The binder covered a largely nonpolar surface of helix and adjoining loops, rich in methionine and proline, on a putative monodehydroascorbate reductase (NADH) from flowering plants (Mesangiospermae). Every structure and binding verdict here came from computation, not experiment.

Target sequence, possibly a single domain: MEVQVDEEPVEKSRVVKVDSLEAWDLSVTEATNQGSPIVVHFTASWCMPSVAMNPFFEELASSYPDVQFLTVDVDEVQEVATRLDIKAMPTFLVMKEGAQVDKVVGANPEEIRKRIDGSVQSIRISLA

Starting 64-residue minibinder: SPVEARIREAIRQLREWLRQSDETLEGMRESGKGSDERTRDHIEYSREQARNMLAELERLLAQQ

Modelled complex:
């Protein structure tokens, strides 16, 4: 008799919404401990281009299973946006070990994919 | 292609939102309430970014 593991359908969304400073700090710490880069989508509900980027960001996240993808609403977590000097919507940030690697402003899906792909591949290849 | 479909849907959503935002801004002018300044500023900013995004998405679709 084989026990079927009740494997849920794999969660399609790999984007985690960060809704507090504490959740932000935990996410950064966990990614650092795992050696995982972070890609963050800074968004605002009043900015339709930021919202319109969501499906593109979800697709990107599914392409990089070894990267932590986060979204932060700048009005809900103002302290994070302030600390990272986020001044425009949308902004995408790439981080490694708590340090900024790249910062991309604007709702351009092709540009975001190219910049994130380049940053993540560079991190993966940088062995010595 | 899934990428082209995603682009077309984003274009549709942005165009519809822009159309709706015209009505929202007109309604705010008719009410005459100055307390809506922040909301108006957010809508105007978002409209500018939406037009820029539309231009880029249309360019990307033409390259497909």
């Amino acid at each position: 008799m084989e026990v079927q593991v009740d494997e849920e359908p794999v969660e399609k969304s790999r984007v985690v919404k960060v809704d507090s400073l504490e959740a932000w700090d935990l996410s950064v710490t966990e990614a650092t401990n795992q050696g995982s880069p972070i890609v963050v989508h800074f968004t605002a509900s009043w900015c339709m281009p930021s919202v319109a980027m969501n499906p593109f960001f979800e697709e990107l996240a599914s392409s990089y299973p070894d990267v932590q993808f986060l979204t932060v609403d700048v009005d809900e977590v103002q302290e994070v946006a302030t600390r990272l000097d986020i001044k425009a919507m949308p902004t995408f940030l790439v981080m490694k070990e708590g340090a900024q690697v790249d910062k991309v402003v604007g709702a351009n899906p092709e540009e975001i994919r190219k910049r994130i792909d380049g940053s993540v591949q560079s991190i993966r290849i940088s062995l010595a | 292609s899934p990428v082209e479909a995603r682009i077309r849907e984003a274009i549709r959503q942005l165009r519809e939102w822009l159309r709706q935002s015209d009505e929202t801004l007109e309604g705010m002018r008719e009410s005459g309430k100055g307390s809506d300044e922040r909301t108006r500023d957010h809508i105007e900013y978002s409209r500018e970014q939406a037009r820029n995004m539309l231009a880029e998405l249309e360019r990307l679709l033409a390259q497909q």

In the starting model, the binder's first helix lay against target Met48, Ala52 and Phe56, while its second ran from target Trp46 past Pro49 to Glu110. Each round changed the parent, meaning the best design so far. Residues belong to the binder unless marked as the target's.

## Round 1

With His42Gln, Tyr45Trp, Met53Phe and Leu54Ile introduced, predicted binding was greatly impaired. Met53 had nestled among target Pro49, Ala52, Met53 and Ala107, where a rigid ring may fit poorly. The variant could not be placed reliably, leaving its contacts unknown.

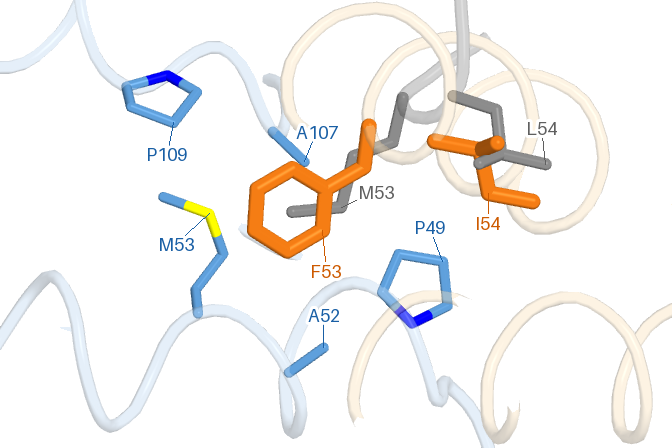
Met53Phe and Leu54Ile near target Pro49 and Ala52, with old side chains gray, new ones orange and target residues blue. These views use one predicted model apiece and draw its polar contacts as dashes; the text follows the consensus of the predictions, so the two can differ.

## Round 2

Incorporating Val3Glu, Ser46Ala and Met53Leu sharply reduced predicted affinity. Val3 had made no lasting contact, and Ser46 only grazed the target. No dependable pose emerged to show whether branched leucine could stand in for flexible methionine.

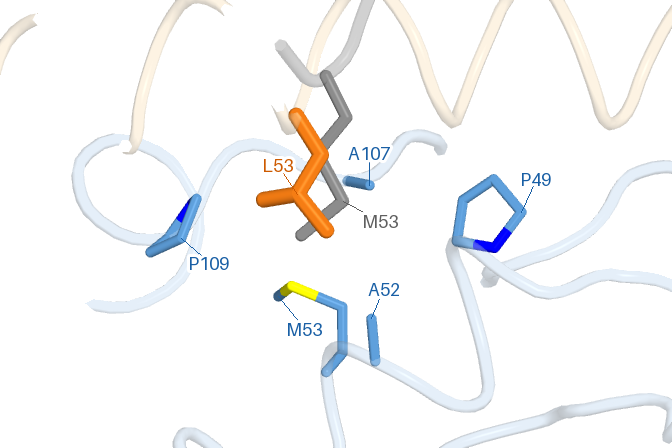
Met53Leu beside target Pro49, Ala52 and Ala107.

## Round 3

With Tyr45Trp, Met53Tyr and Gln63His in place, the binder was expected to bind far worse. Tyr45 had leaned on target Trp46 and hydrogen-bonded to the backbone of target Met89. Enlarging both it and Met53 may have crowded the second helix, though the placement was uncertain.

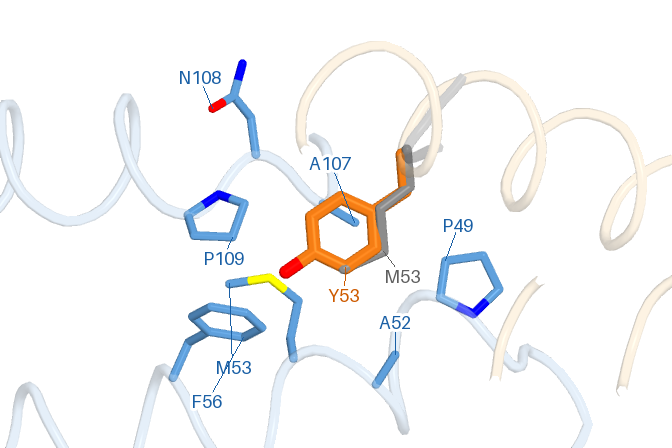
Met53Tyr overlaid on the parent's pose, near target Pro49, Phe56 and Ala107.

## Round 4

For Leu14Val, Ser46Leu and Gln49Met, modelled affinity declined steeply from the parent's. Ser46 had sat close to the target stretch from Trp46 to Pro49, perhaps leaving too little room for leucine. There was no trustworthy pose to confirm this.

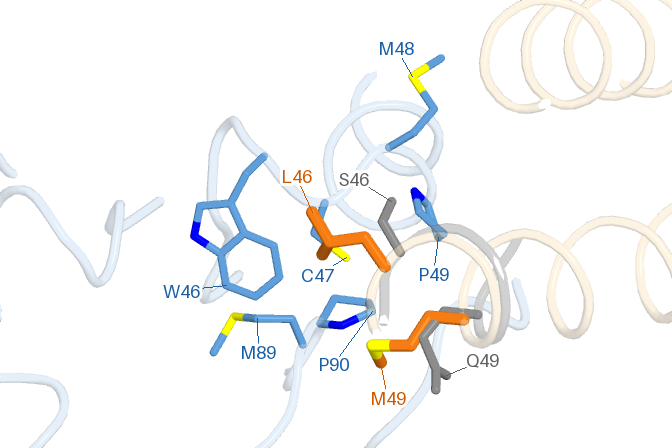
Gln49Met and Ser46Leu overlaid on the parent's pose, near target Trp46, Pro49 and Met89.

## Round 5

When Arg6Lys, Ser46Thr, Gln49Leu and Met53Leu were introduced, the computed verdict was a large impairment. Gln49 and Met53 had both rested against target Pro49. Leucines might seem suited to that nonpolar ring, but this combination found no convincing position.

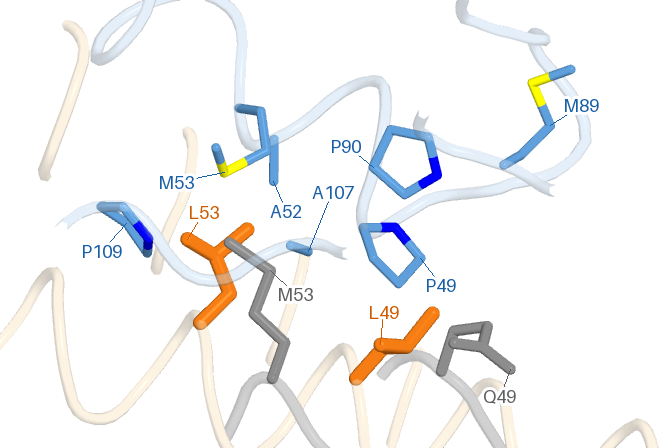
Met53Leu and Gln49Leu around target Pro49, Met89 and Ala107.

## Round 6

Incorporating Leu14Arg, Ser46Glu and Glu56Met cut predicted affinity severely. Leu14 had touched target Met48 and Ala52, and Glu56 had hydrogen-bonded to target Asn108. The new contacts were unresolved, but charges beside a nonpolar patch were plausibly costly.

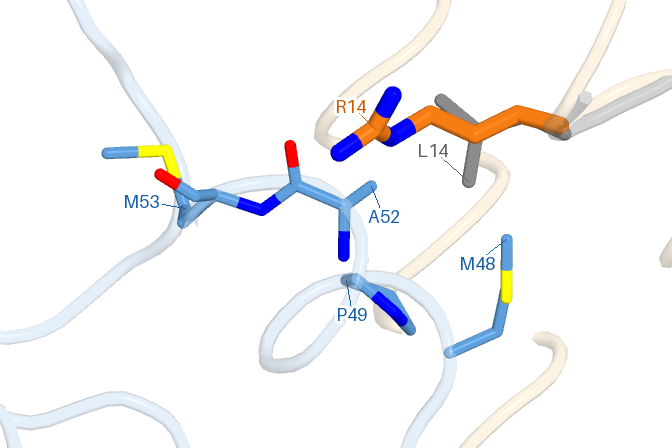
Leu14Arg overlaid on the parent's pose, near target Met48 and Ala52.

## Round 7

Carrying Arg6Leu, Leu14Ile and Leu60Arg, the binder was predicted to bind much worse. Arg6 had lain along target Pro55 and Phe56 and formed a salt bridge with target Glu59. Leucine cannot form that bridge, although without a reliable pose the cause stayed open.

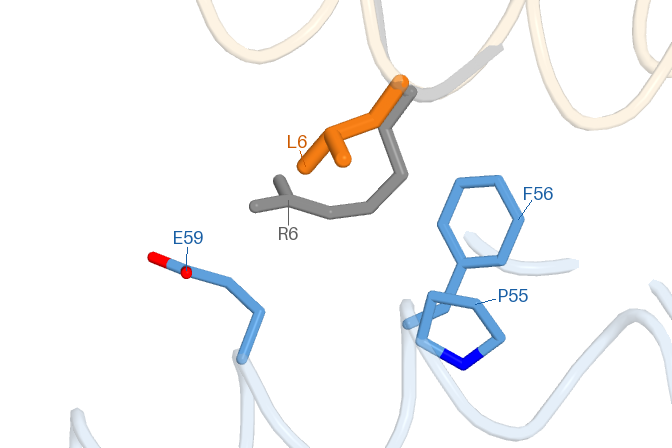
Arg6Leu overlaid on the parent's pose, near target Pro55, Phe56 and Glu59.

## Round 8

For Arg6Ile, Leu14Ile, Tyr45Leu and Leu60Lys, computed affinity fell far below the parent's. The changes removed both the charge facing target Glu59 and the aromatic ring against target Trp46. Either might have mattered; the modelled complex was too uncertain to say.

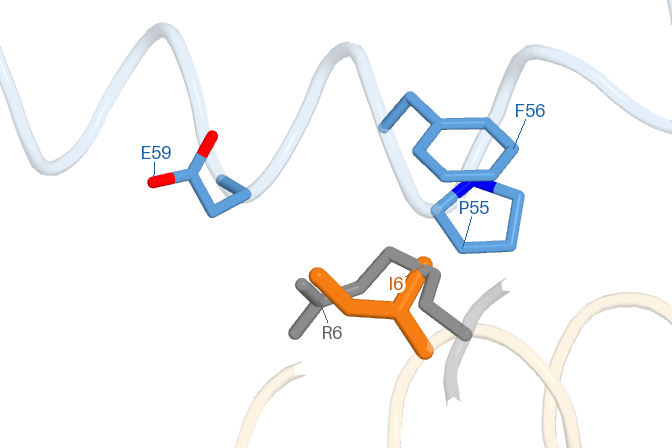
Arg6Ile beside target Pro55, Phe56 and Glu59.

## Round 9

Once Ala10Arg, Leu14Lys, Gln49Ala and Leu57Val were introduced, predicted binding was badly impaired. Ala10 had met target Phe56, and Leu57 target Pro109. No clear pose resulted, possibly because long, charged side chains now interrupted the first helix's nonpolar face.

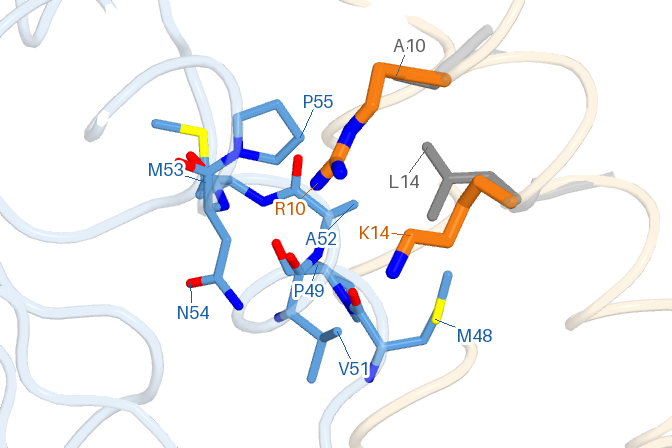
Leu14Lys and Ala10Arg overlaid on the parent's pose, near target Met48, Ala52 and Pro55.

## Round 10

Incorporating Gln49Phe, Ala50Glu, Met53Ser and Gln63Tyr reduced predicted affinity. Gln49, Ala50 and Met53 had together cradled target Pro49, which a carboxylate and a short serine would probably cover poorly. The variant's own placement was doubtful.

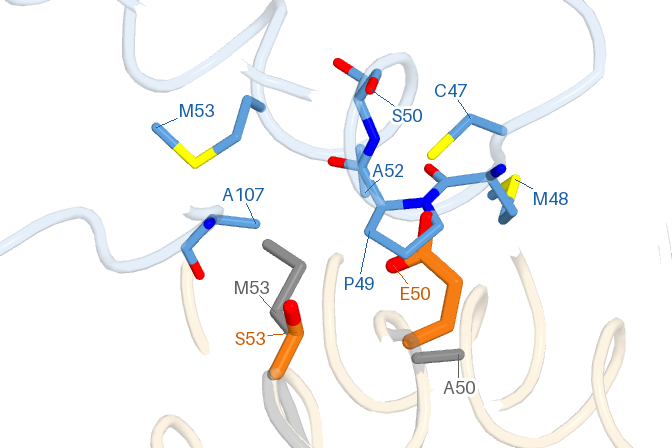
Met53Ser and Ala50Glu overlaid on the parent's pose, near target Pro49 and Ala52.

## Round 11

With Arg29Ile, Ser46Ala and Met53His in place, expected binding was far weaker. Arg29 had had no steady partner on the target. Polar histidine may have suited Met53's nonpolar surroundings badly, but no firm pose was available to check.

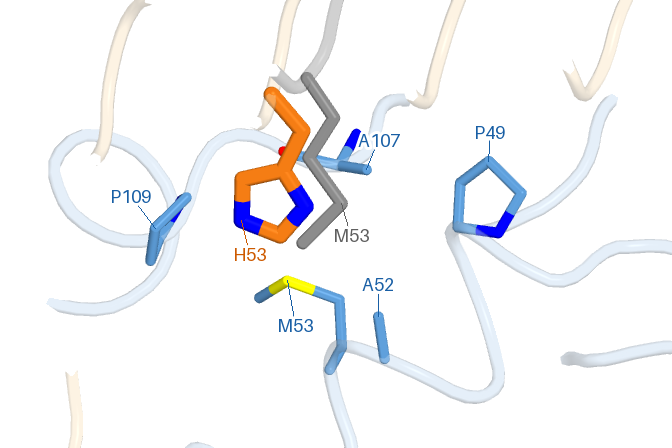
Met53His beside target Pro49, Ala52 and Met53.

## Round 12

For Ile7Met, Ser46Lys and Arg59Tyr, the affinity prediction was a steep decline. Ile7 had contacted target Phe56, and Arg59 had paired with target Glu110. Losing that salt bridge or crowding position 46 could explain why no credible complex emerged.

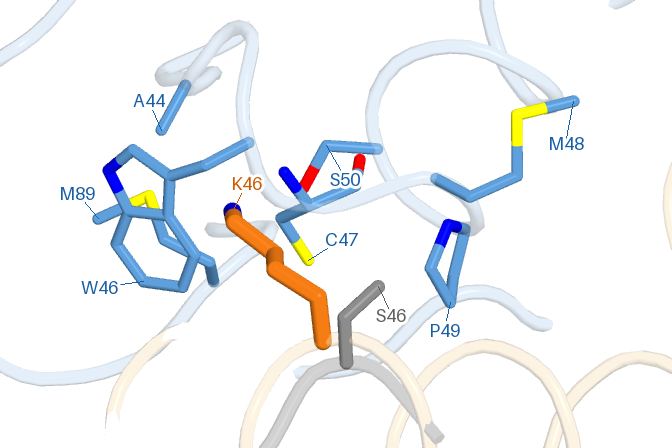
Ser46Lys overlaid on the parent's pose, near target Trp46, Cys47 and Pro49.

## Round 13

With Ala10Trp, Glu56Thr and Leu60Tyr introduced, the computed verdict was much poorer binding. Tryptophan added considerable bulk beside target Phe56, and threonine may have been too short to reach target Asn108. Neither idea could be checked against a dependable pose.

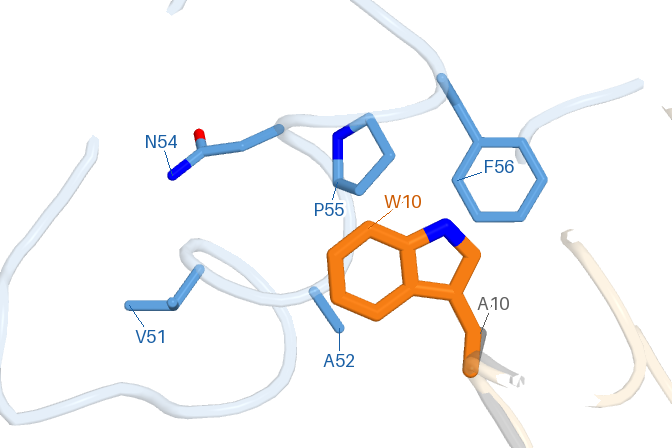
Ala10Trp overlaid on the parent's pose, near target Ala52, Pro55 and Phe56.

## Round 14

Incorporating Trp17Phe, Glu44Asp and Met53Gln greatly lowered predicted affinity. Trp17 had pressed against target Met48, while Glu44 had made no consistent contact. Glutamine put a polar amide into Met53's nonpolar niche, a possible cause, though the new arrangement was unresolved. The starting design remained the parent.

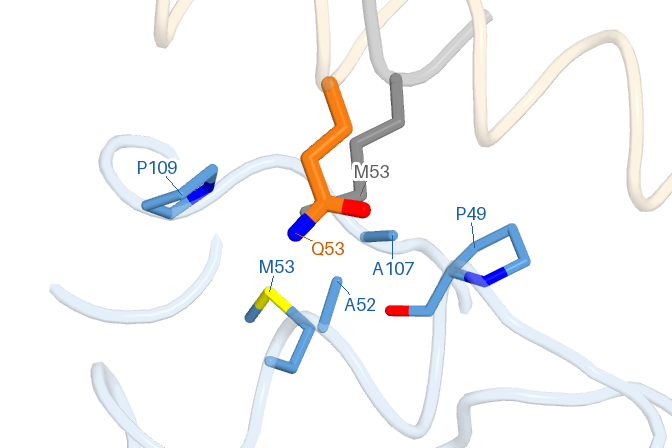
Met53Gln beside target Pro49, Ala52 and Ala107.

## Round 15

With Gln13Lys, Trp17Phe and His42Gln in place, the binder was predicted to bind far better, and it became the parent. Each new residue kept its predecessor's partner: Lys13 brushed target Met48, Phe17 lay against it, and Gln42 rested on target Trp46. Leu14 gained contact with target Pro49.

The smaller ring may have let the first helix settle closer, but the contacts hardly explained so large a gain, and no change was isolated. Trp17Phe and His42Gln had each appeared in a losing set that also replaced Met53.

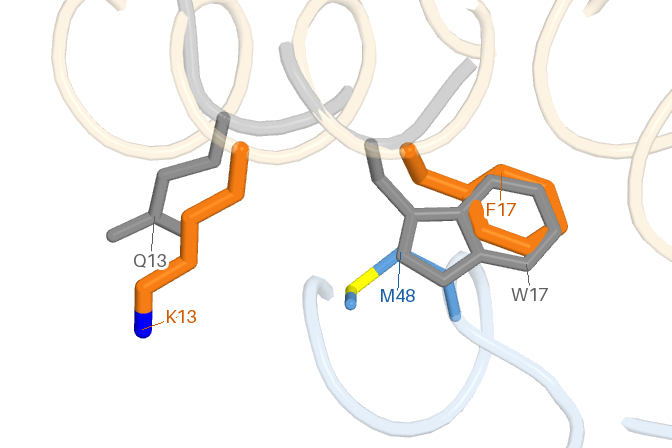
Trp17Phe and Gln13Lys beside target Met48.

## Round 16

For Arg38Ile, Thr39Arg, Tyr45Phe and Ser46Ala, predicted affinity improved on the parent's, and all four were carried forward. Position 38 stayed out of steady contact. Arg39, unlike threonine, reached target Trp46 and formed a salt bridge with target Asp75. Phe45 gave up tyrosine's contact with target Trp46 and its hydrogen bond to the backbone of target Met89, settling against target Ala88, Met89, Val105 and Gly106. Ala46 traded serine's hydrogen bond to the backbone of target Trp46 for packing against that residue.

The binder shifted: Lys13 closed on target Met48, Phe17 reached target Trp46 and Pro49, and Arg6 lost its packing against target Pro55, Phe56 and Glu59. The new packing and salt bridge plausibly outweighed the losses, with credit belonging to the set.

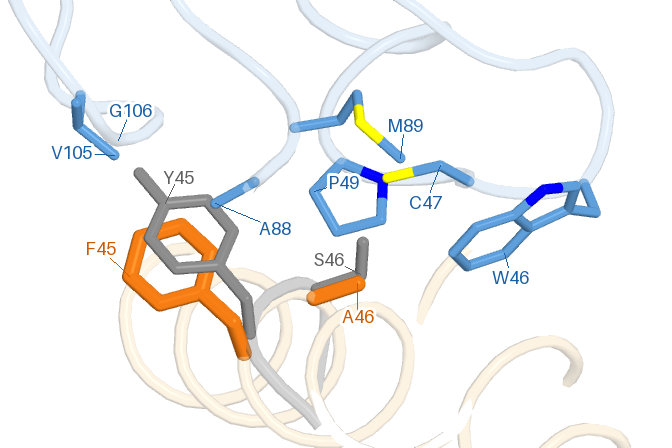
Tyr45Phe and Ser46Ala near target Trp46, Met89 and Val105, with the old binder overlaid on the new pose.

## Round 17

When Ser31Ala, Arg51Pro and Met53Leu were introduced, predicted binding was heavily impaired, and the parent was kept. Positions 31 and 51 had no steady contact before or after. Where Met53 had touched only target Pro49, Leu53 also reached target Ala52, Met53 and Pro109.

The pose shifted, adding some packing elsewhere but separating Phe17 from target Trp46 and Gln42 from target Met89, and breaking Arg39's bridge to target Asp75. Proline, which lacks a backbone hydrogen-bond donor, may have distorted the second helix, so leucine could not be singled out.

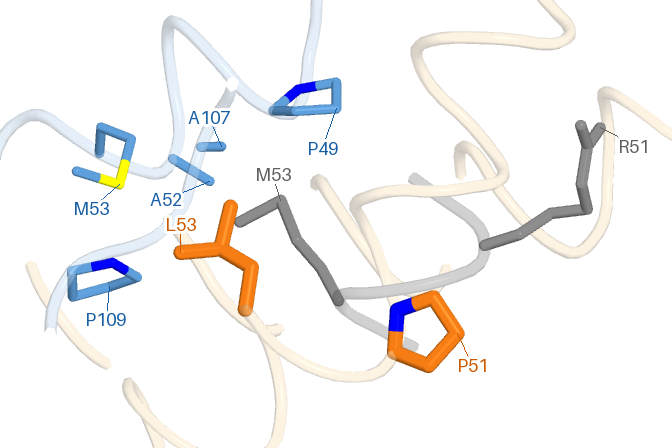
Met53Leu and Arg51Pro with target Pro49, Ala52 and Pro109.

## The design and its interface

The best design came from round 16 and was predicted to bind far better than the start. It carried Gln13Lys, Trp17Phe, Arg38Ile, Thr39Arg, His42Gln, Tyr45Phe and Ser46Ala.

Final sequence: SPVEARIREAIRKLREFLRQSDETLEGMRESGKGSDEIRRDQIEFAREQARNMLAELERLLAQQ

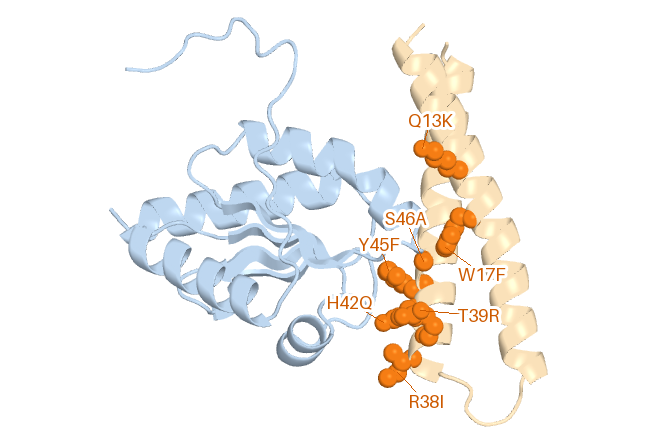
The final complex, with the target pale blue, the binder pale orange and side chains that differ from the start as orange spheres.

The predictions favored a binder that enclosed target Trp46, Met48 and Pro49. In the confidently modelled final interface, Phe17, Arg39, Gln42, Ile43 and a small Ala46 surrounded target Trp46, with the long, positive Arg39 also reaching target Asp75. Lys13, Leu14 and Phe17 offered hydrocarbon surface to target Met48, and the nonpolar ring of Phe45 lay by target Met89 and Val105. Phe17, Gln49 and the flexible Met53 covered target Pro49, while Gln49 hydrogen-bonded to the backbone of target Ala107.

The predictions disfavored every set that replaced Leu14, Gln49 or Met53, or put anything larger than serine at position 46, as well as the one that placed proline in the second helix. Because changes always came in groups, these were cautions rather than proven rules. The best-supported choice was to keep those three residues, a small side chain at 46, phenylalanines at 17 and 45, and arginine at 39.